# Tuning a minibinder against the phosphocarrier protein HPr

Target, HPr from Verrucomicrobiota: MSENSQSENNSGFNSFTLEVSNKMGVHARPAAMIVRITSRYDGEIWVTKEDERINAKSIMGIMMLAAAKGTQLKFETKCQHHEEFQSEMTELFTSKFQDE

Starting binder, 91 residues: QSVEFIIFKLLKHLSDETAEKVKDIYREIIKNVKHPEEKKRILKIFIELVEDLAETKDKEWALEILERFPEDLKVYIEHIKEREEEEEENQ

Structure prediction before any mutation:
Amino acid sequence: MSENSQSENNSGFNSFTLEVSNKMGVHARPAAMIVRITSRYDGEIWVTKEDERINAKSIMGIMMLAAAKGTQLKFETKCQHHEEFQSEMTELFTSKFQDE
Amino acid sequence: QSVEFIIFKLLKHLSDETAEKVKDIYREIIKNVKHPEEKKRILKIFIELVEDLAETKDKEWALEILERFPEDLKVYIEHIKEREEEEEENQ
Repeated sequence: MSENSQSENNSGFNSFTLEVSNKMGVHARPAAMIVRITSRYDGEIWVTKEDERINAKSIMGIMMLAAAKGTQLKFETKCQHHEEFQSEMTELFTSKFQDE
Repeated sequence: QSVEFIIFKLLKHLSDETAEKVKDIYREIIKNVKHPEEKKRILKIFIELVEDLAETKDKEWALEILERFPEDLKVYIEHIKEREEEEEENQ
């Protein structure tokens, strides 16, 4: 019996920042991979580039950020399983959106 | 060359089903996004998507985007409509 209650009664956002490292940046294919992940989590997920904050579940929103290589993206989550979400997004970004 | 012409040329590389979805979304953008600068931004990202659909070996990810695009567009259009009504009332 762990202190798992945080996920159900989360009163604040959890945040983390990832860097875009693939050559072409966050264009259509990377955006699809991001939304494929964000869509599996219930709750709020936001992403910010500089001062532009958008819903991370919106494919149009992510593509409109036009985040180039080197861009820092801050994710803010208010959802259950936020640690799993962070792990999946970190893996996606470090794999350069599976650019092999 | 016009956006319409660019999209029309790309349709030749798509399946009939995908091409019809692309045409439907294009028509929705043209019909319902009235602000010129917003329309231009949306059309730019939409053309990029259609280019990827035409080029990529793994069309499954692009088809997922195509499936989500109409709902995102609908929400965006409704937001624009609400903003325009507020501006008219606050004139």

The site on HPr combines a helical stretch bearing Ala28, Arg29, Ala32, Val35, Arg36 and Ser39 with a greasy patch of Ile59, Met60, Met63 and Met64, preceded by Ser58 in a loop. The binder faces it with its third and fourth helices. All structures and outcomes here are computed, and none has been checked by experiment.

Each design mutates the current lead, the best binder so far, and is compared with it.

## Design 1: Trp61 to Phe, Asp72 to Lys

Should we expect phenylalanine in place of Trp61, with lysine in place of Asp72, to boost binding?

Result: No, expect a steep decline. Both sit in helix 4, where Trp61 covers HPr's Ala28, Arg29 and Ala32, and Asp72 hydrogen-bonds to the backbone of HPr's Ile59 and Met60. Lysine cannot accept such bonds, but the variant has no reliable docked structure, so the cause stays uncertain.

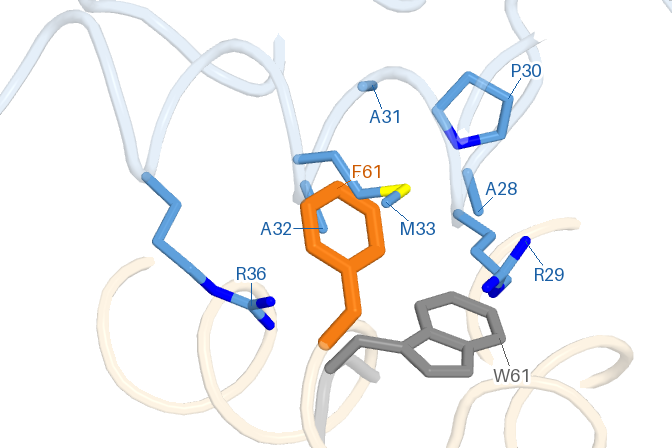
Phenylalanine (orange) in place of Trp61 (gray), overlaid on the earlier pose near HPr's Ala28, Arg29 and Ala32 (blue). Here and below, any dashes link polar atoms that lie close in one sampled model; the text goes by what most predictions agree on, which may be fewer bonds.

## Design 2: Arg41 to Phe, Leu73 to Ile

Is phenylalanine in place of Arg41, with isoleucine in place of Leu73, predicted to strengthen or weaken binding?

Result: Predicted to weaken it. Arg41, in helix 3, pairs with HPr's Glu52 and leans on its Met64, while Leu73 grazes HPr's Met60. Neither replacement keeps a lasting contact, and either could be responsible.

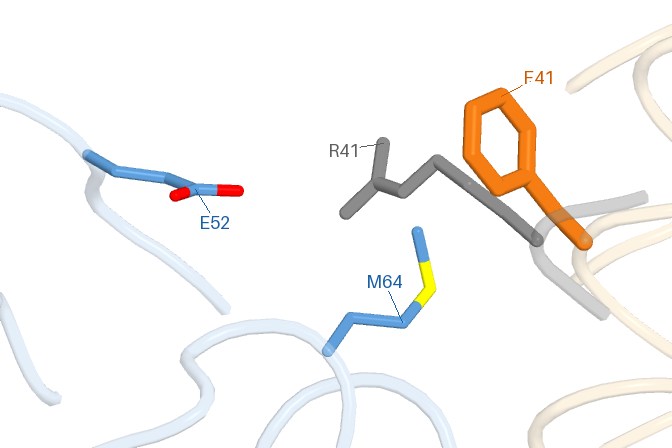
Phenylalanine in place of Arg41, with HPr's Glu52 and Met64.

## Design 3: Asp52 to Phe

Does phenylalanine in place of Asp52 favour or disfavour predicted binding?

Result: Favours it strongly. The helix 3 aspartate only brushes HPr's Ala28 and Arg29, whereas the ring rests on Arg29 and Ala32, probably burying the arginine's flat face and the alanine's methyl group. Nearby contacts shift, and the binder's Asp58 gains a salt bridge to HPr's Arg36. This becomes the current lead.

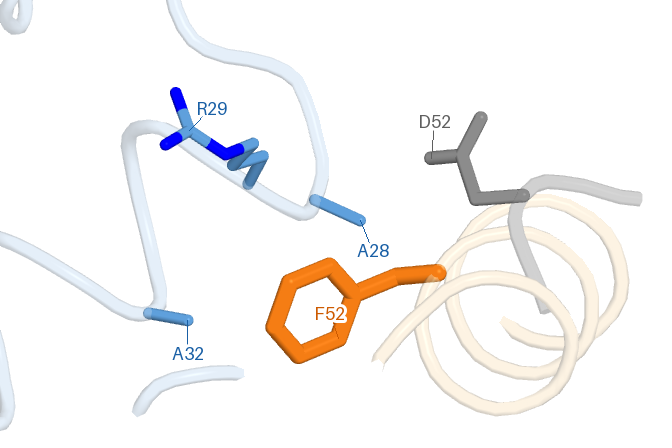
Phenylalanine in place of Asp52, with HPr's Ala28, Arg29 and Ala32.

## Design 4: Phe52 to Gln, Ile65 to Val

Consider glutamine in place of Phe52 and valine in place of Ile65. Do they raise, lower or preserve predicted binding?

Result: They lower it. Glutamine touches HPr's Ala28 and Arg29 but loses Ala32. In helix 4, the shorter valine scarcely reaches HPr's Ile59, which isoleucine presses against. Both mutations plausibly reduce hydrophobic burial.

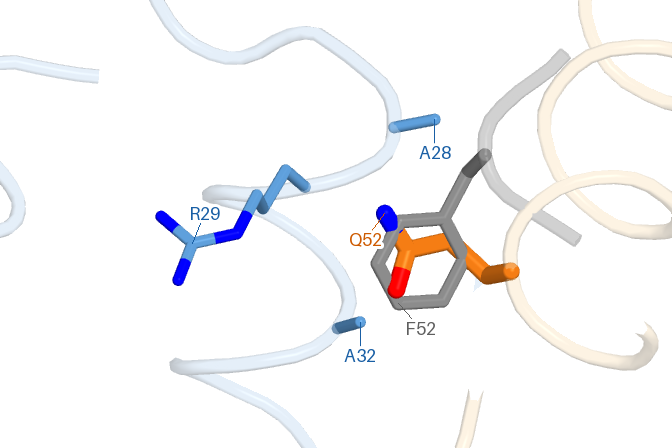
Glutamine in place of Phe52, with HPr's Ala28, Arg29 and Ala32.

## Design 5: Ile45 to Ser, Glu64 to Lys

Should we expect serine in place of Ile45, with lysine in place of Glu64, to boost binding?

Result: No, expect a decline. Ile45, in helix 3, lies against HPr's Met63 and Met64; small, polar serine keeps only Met63. The charge reversal at binder position 64 breaks a salt bridge with HPr's Arg36. Either loss could matter.

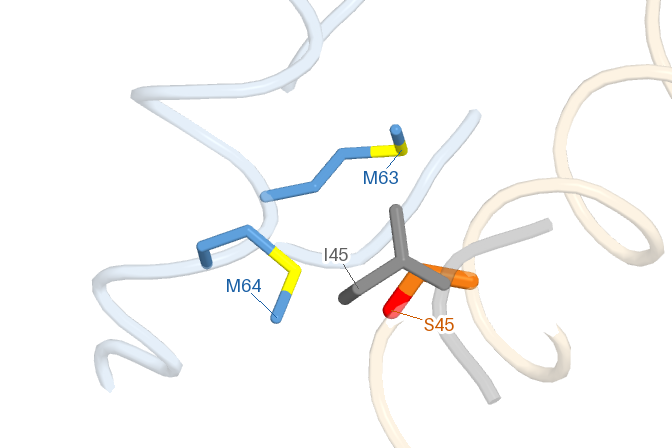
Serine in place of Ile45, with HPr's Met63 and Met64.

## Design 6: Glu48 to Asp, Leu73 to Ile

Is aspartate in place of Glu48, with isoleucine in place of Leu73, predicted to strengthen or weaken binding?

Result: Neither; predicted binding stays about the same. Position 48, in helix 3, still touches HPr's Met63 and adds a hydrogen bond to its Ala28 backbone, while the binder's Glu64 loses its salt bridge. Isoleucine meets HPr's Met60 as leucine does in this lead. The current lead stands.

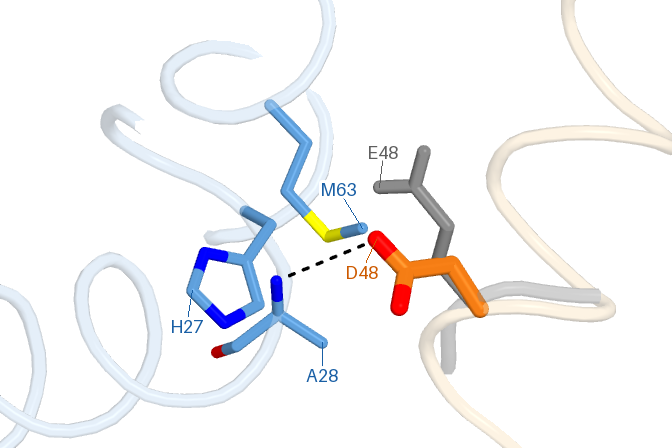
Aspartate in place of Glu48, with HPr's His27, Ala28 and Met63.

## Design 7: Glu48 to Ala

Does alanine in place of Glu48 favour or disfavour predicted binding?

Result: Neither, it seems. Alanine only skims HPr's Met63 and Ala28, and the binder's Glu64 again parts from HPr's Arg36. Neither that bridge nor glutamate's contact with Met63 appears essential.

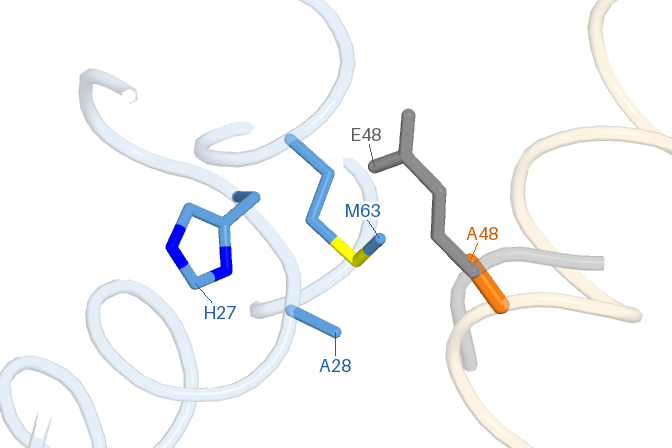
Alanine in place of Glu48, with HPr's His27, Ala28 and Met63.

## Design 8: Phe52 to Met, Leu73 to Asn

Consider methionine in place of Phe52 and asparagine in place of Leu73. Do they raise, lower or preserve predicted binding?

Result: They lower it. Methionine keeps HPr's Arg29 and Ala32 and adds Ala28, but a flexible chain may fit less snugly than a ring. Polar asparagine largely withdraws from HPr's Met60, which could equally explain the drop.

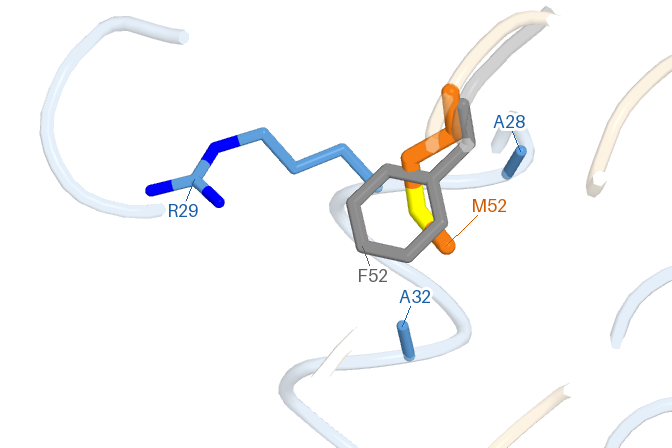
Methionine in place of Phe52, with HPr's Ala28, Arg29 and Ala32.

## Design 9: Glu48 to Gln

Should we expect glutamine in place of Glu48 to boost binding?

Result: No, expect essentially no change. The amide trades firm contact with HPr's Met63 for glancing contact with its His27, Ala28 and Met63. Position 48 seems to need neither charge nor length.

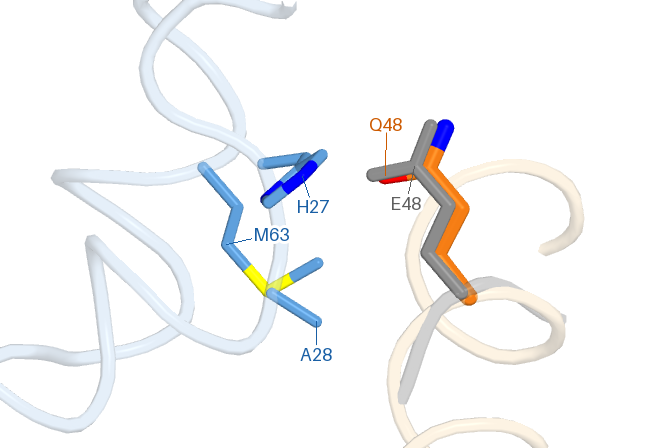
Glutamine in place of Glu48, with HPr's His27, Ala28 and Met63.

## Design 10: Phe52 to Leu, Ile65 to Met

Is leucine in place of Phe52, with methionine in place of Ile65, predicted to strengthen or weaken binding?

Result: Predicted to weaken it. Leucine barely reaches HPr's Arg29 and Ala32, where the ring sits firmly. Methionine keeps HPr's Ile59 and adds Val35. Every design that gives up Phe52 fares worse, suggesting the ring matters, although each carries a second mutation.

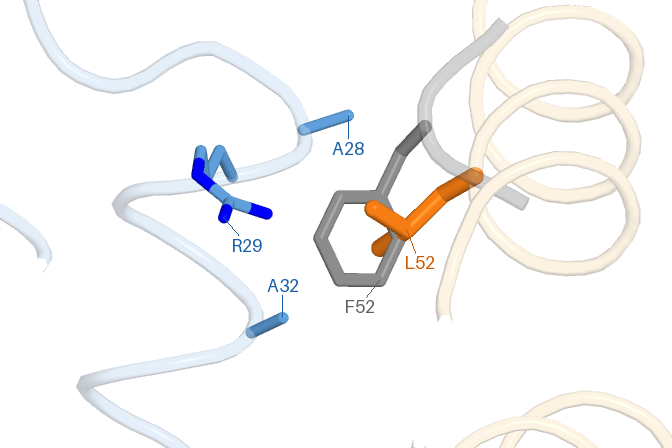
Leucine in place of Phe52, with HPr's Ala28, Arg29 and Ala32.

## Design 11: Phe69 to Ala

Does alanine in place of Phe69 favour or disfavour predicted binding?

Result: Disfavours it. The helix 4 ring covers HPr's Ile59 and Met60, and alanine holds neither. The binder's Leu49 picks up contacts with HPr's Ile59 and Met63, but apparently cannot make up for the missing bulk.

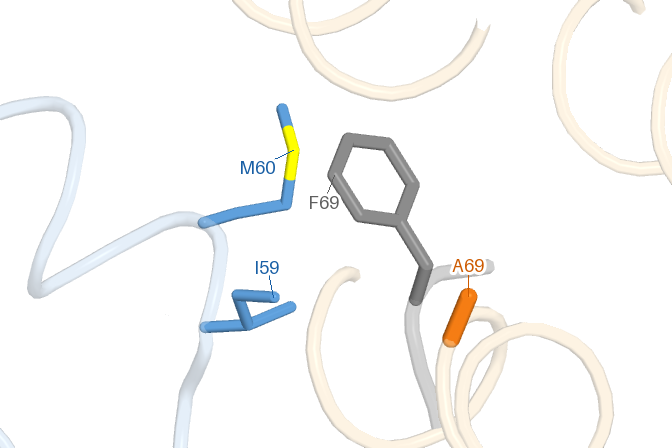
Alanine in place of Phe69, with HPr's Ile59 and Met60.

## Design 12: Ile45 to Val, Asp72 to Gln

Consider valine in place of Ile45 and glutamine in place of Asp72. Do they raise, lower or preserve predicted binding?

Result: They raise it. Valine keeps both HPr's Met63 and Met64. In the lead, Asp72 hydrogen-bonds to HPr's Ser58; the longer glutamine reaches the backbone of Ile59 and Met60, as aspartate does in the starting binder. Restoring those bonds may help, though neither mutation is tested alone. Both enter the current lead.

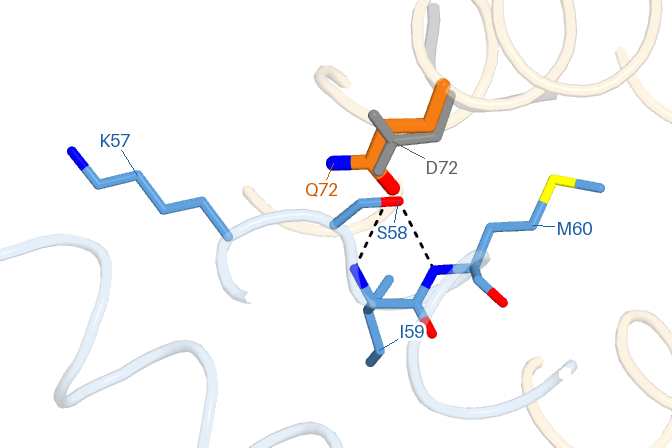
Glutamine in place of Asp72, with HPr's Ser58, Ile59 and Met60.

## Design 13: Arg41 to Gln

Should we expect glutamine in place of Arg41 to boost binding?

Result: No, expect little change. Arginine rests on HPr's Met64 and hydrogen-bonds to its backbone, while glutamine hardly touches it. That bond seems dispensable, and the current lead stands.

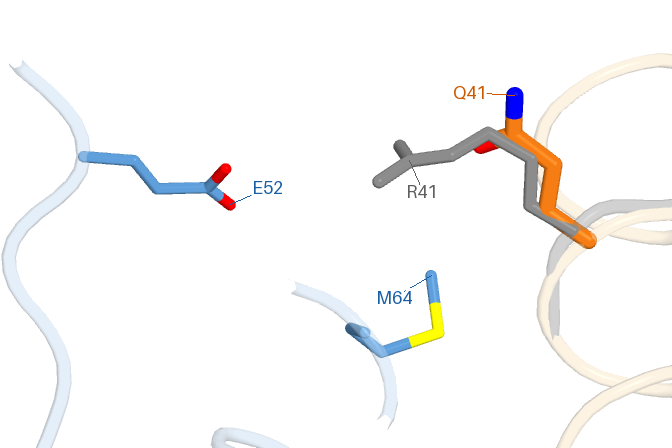
Glutamine in place of Arg41, with HPr's Glu52 and Met64.

## Design 14: Asp58 to Asn

Is asparagine in place of the binder's Asp58 predicted to strengthen or weaken binding?

Result: Neither; predicted binding holds roughly steady. Neutralising this loop residue removes its salt bridge with HPr's Arg36. Water may compete for that pair, leaving it little net value.

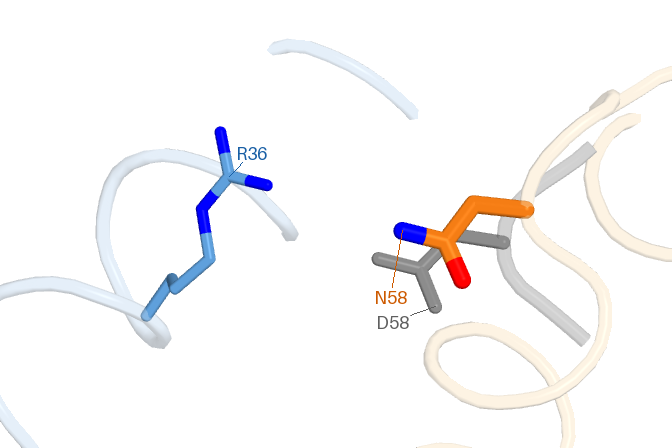
Asparagine in place of Asp58, with HPr's Arg36.

## Design 15: Leu49 to Ile, Tyr76 to His

Does isoleucine in place of Leu49, with histidine in place of Tyr76, favour or disfavour predicted binding?

Result: Neither, it seems. Isoleucine, in helix 3, keeps HPr's Met63, and histidine, in helix 4, keeps HPr's Met60 and Met64. Similar shapes appear to do similar work. The current lead is retained.

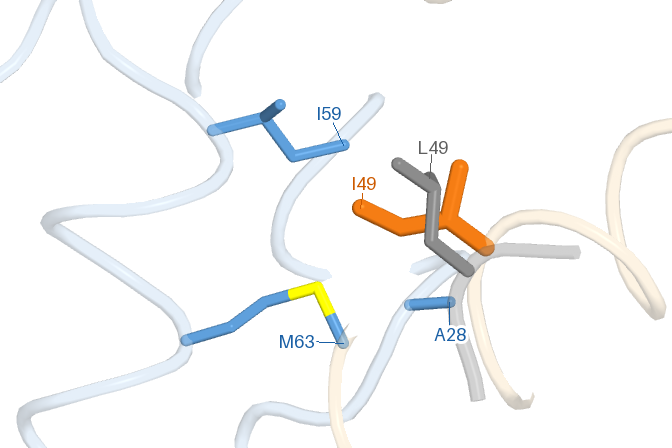
Isoleucine in place of Leu49, with HPr's Ala28, Ile59 and Met63.

## Design 16: Lys9 to Ala, Ile65 to Leu

Consider alanine in place of Lys9 and leucine in place of Ile65. Do they raise, lower or preserve predicted binding?

Result: They raise it. Leucine keeps HPr's Ala32 and Ile59 and adds Val35, perhaps because it branches farther from the backbone. Position 9, in helix 1, has no lasting target contact either way, so leucine is the likelier cause, though it is not isolated. Both mutations are kept.

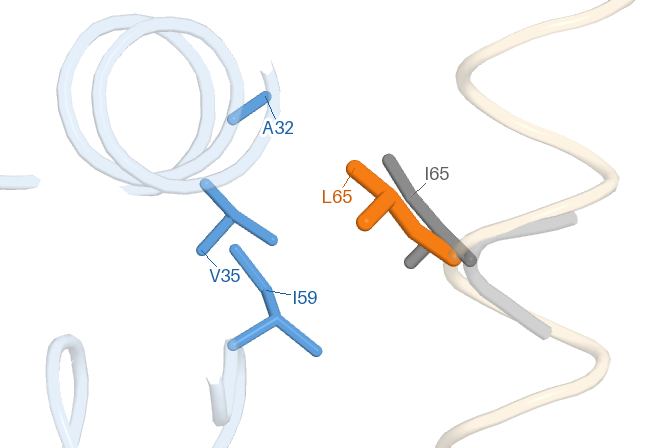
Leucine in place of Ile65, with HPr's Ala32, Val35 and Ile59.

## The final binder

Design 16 is the best overall, predicted to bind far better than the start. It carries Ala9, Val45, Phe52, Leu65 and Gln72.

Final sequence: QSVEFIIFALLKHLSDETAEKVKDIYREIIKNVKHPEEKKRILKVFIELVEFLAETKDKEWALELLERFPEQLKVYIEHIKEREEEEEENQ

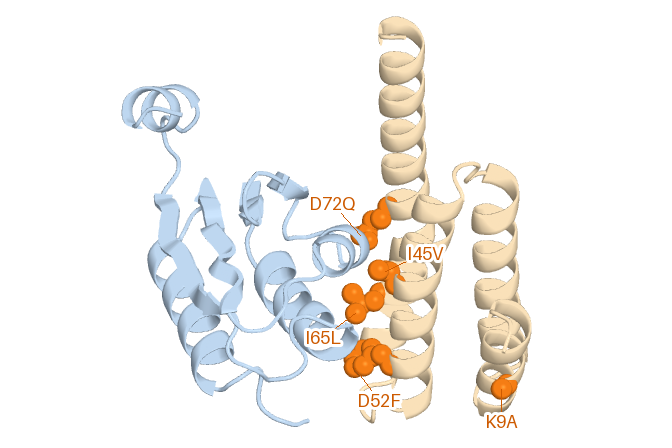
The final complex, with HPr pale blue, the binder pale orange and mutated side chains as orange spheres.

## What HPr wants from a binder

The predictions favour broad hydrophobic coverage. The clearest evidence supports phenylalanine at binder position 52, against HPr's Ala28, Arg29 and Ala32, and at 69, against HPr's Met60. Paired mutations suggest leucine at 65, spanning HPr's Ala32, Val35 and Ile59, and glutamine at 72, bonding to HPr's Ser58 and the following backbone.

Around HPr's methionines, the favoured binder keeps aliphatic side chains at 42, 45, 49 and 73, and a ring at 76. Its Trp61 lies against HPr's Val35 and Arg36, and its Arg68 hydrogen-bonds to HPr's Ser39.

Binder positions 41, 48 and 58 can lose their charge at little predicted cost. The predictions discourage removing the rings at 52 and 69. Less certainly, they warn against polar residues at 45 or 73, and against combining phenylalanine at 61 with lysine at 72.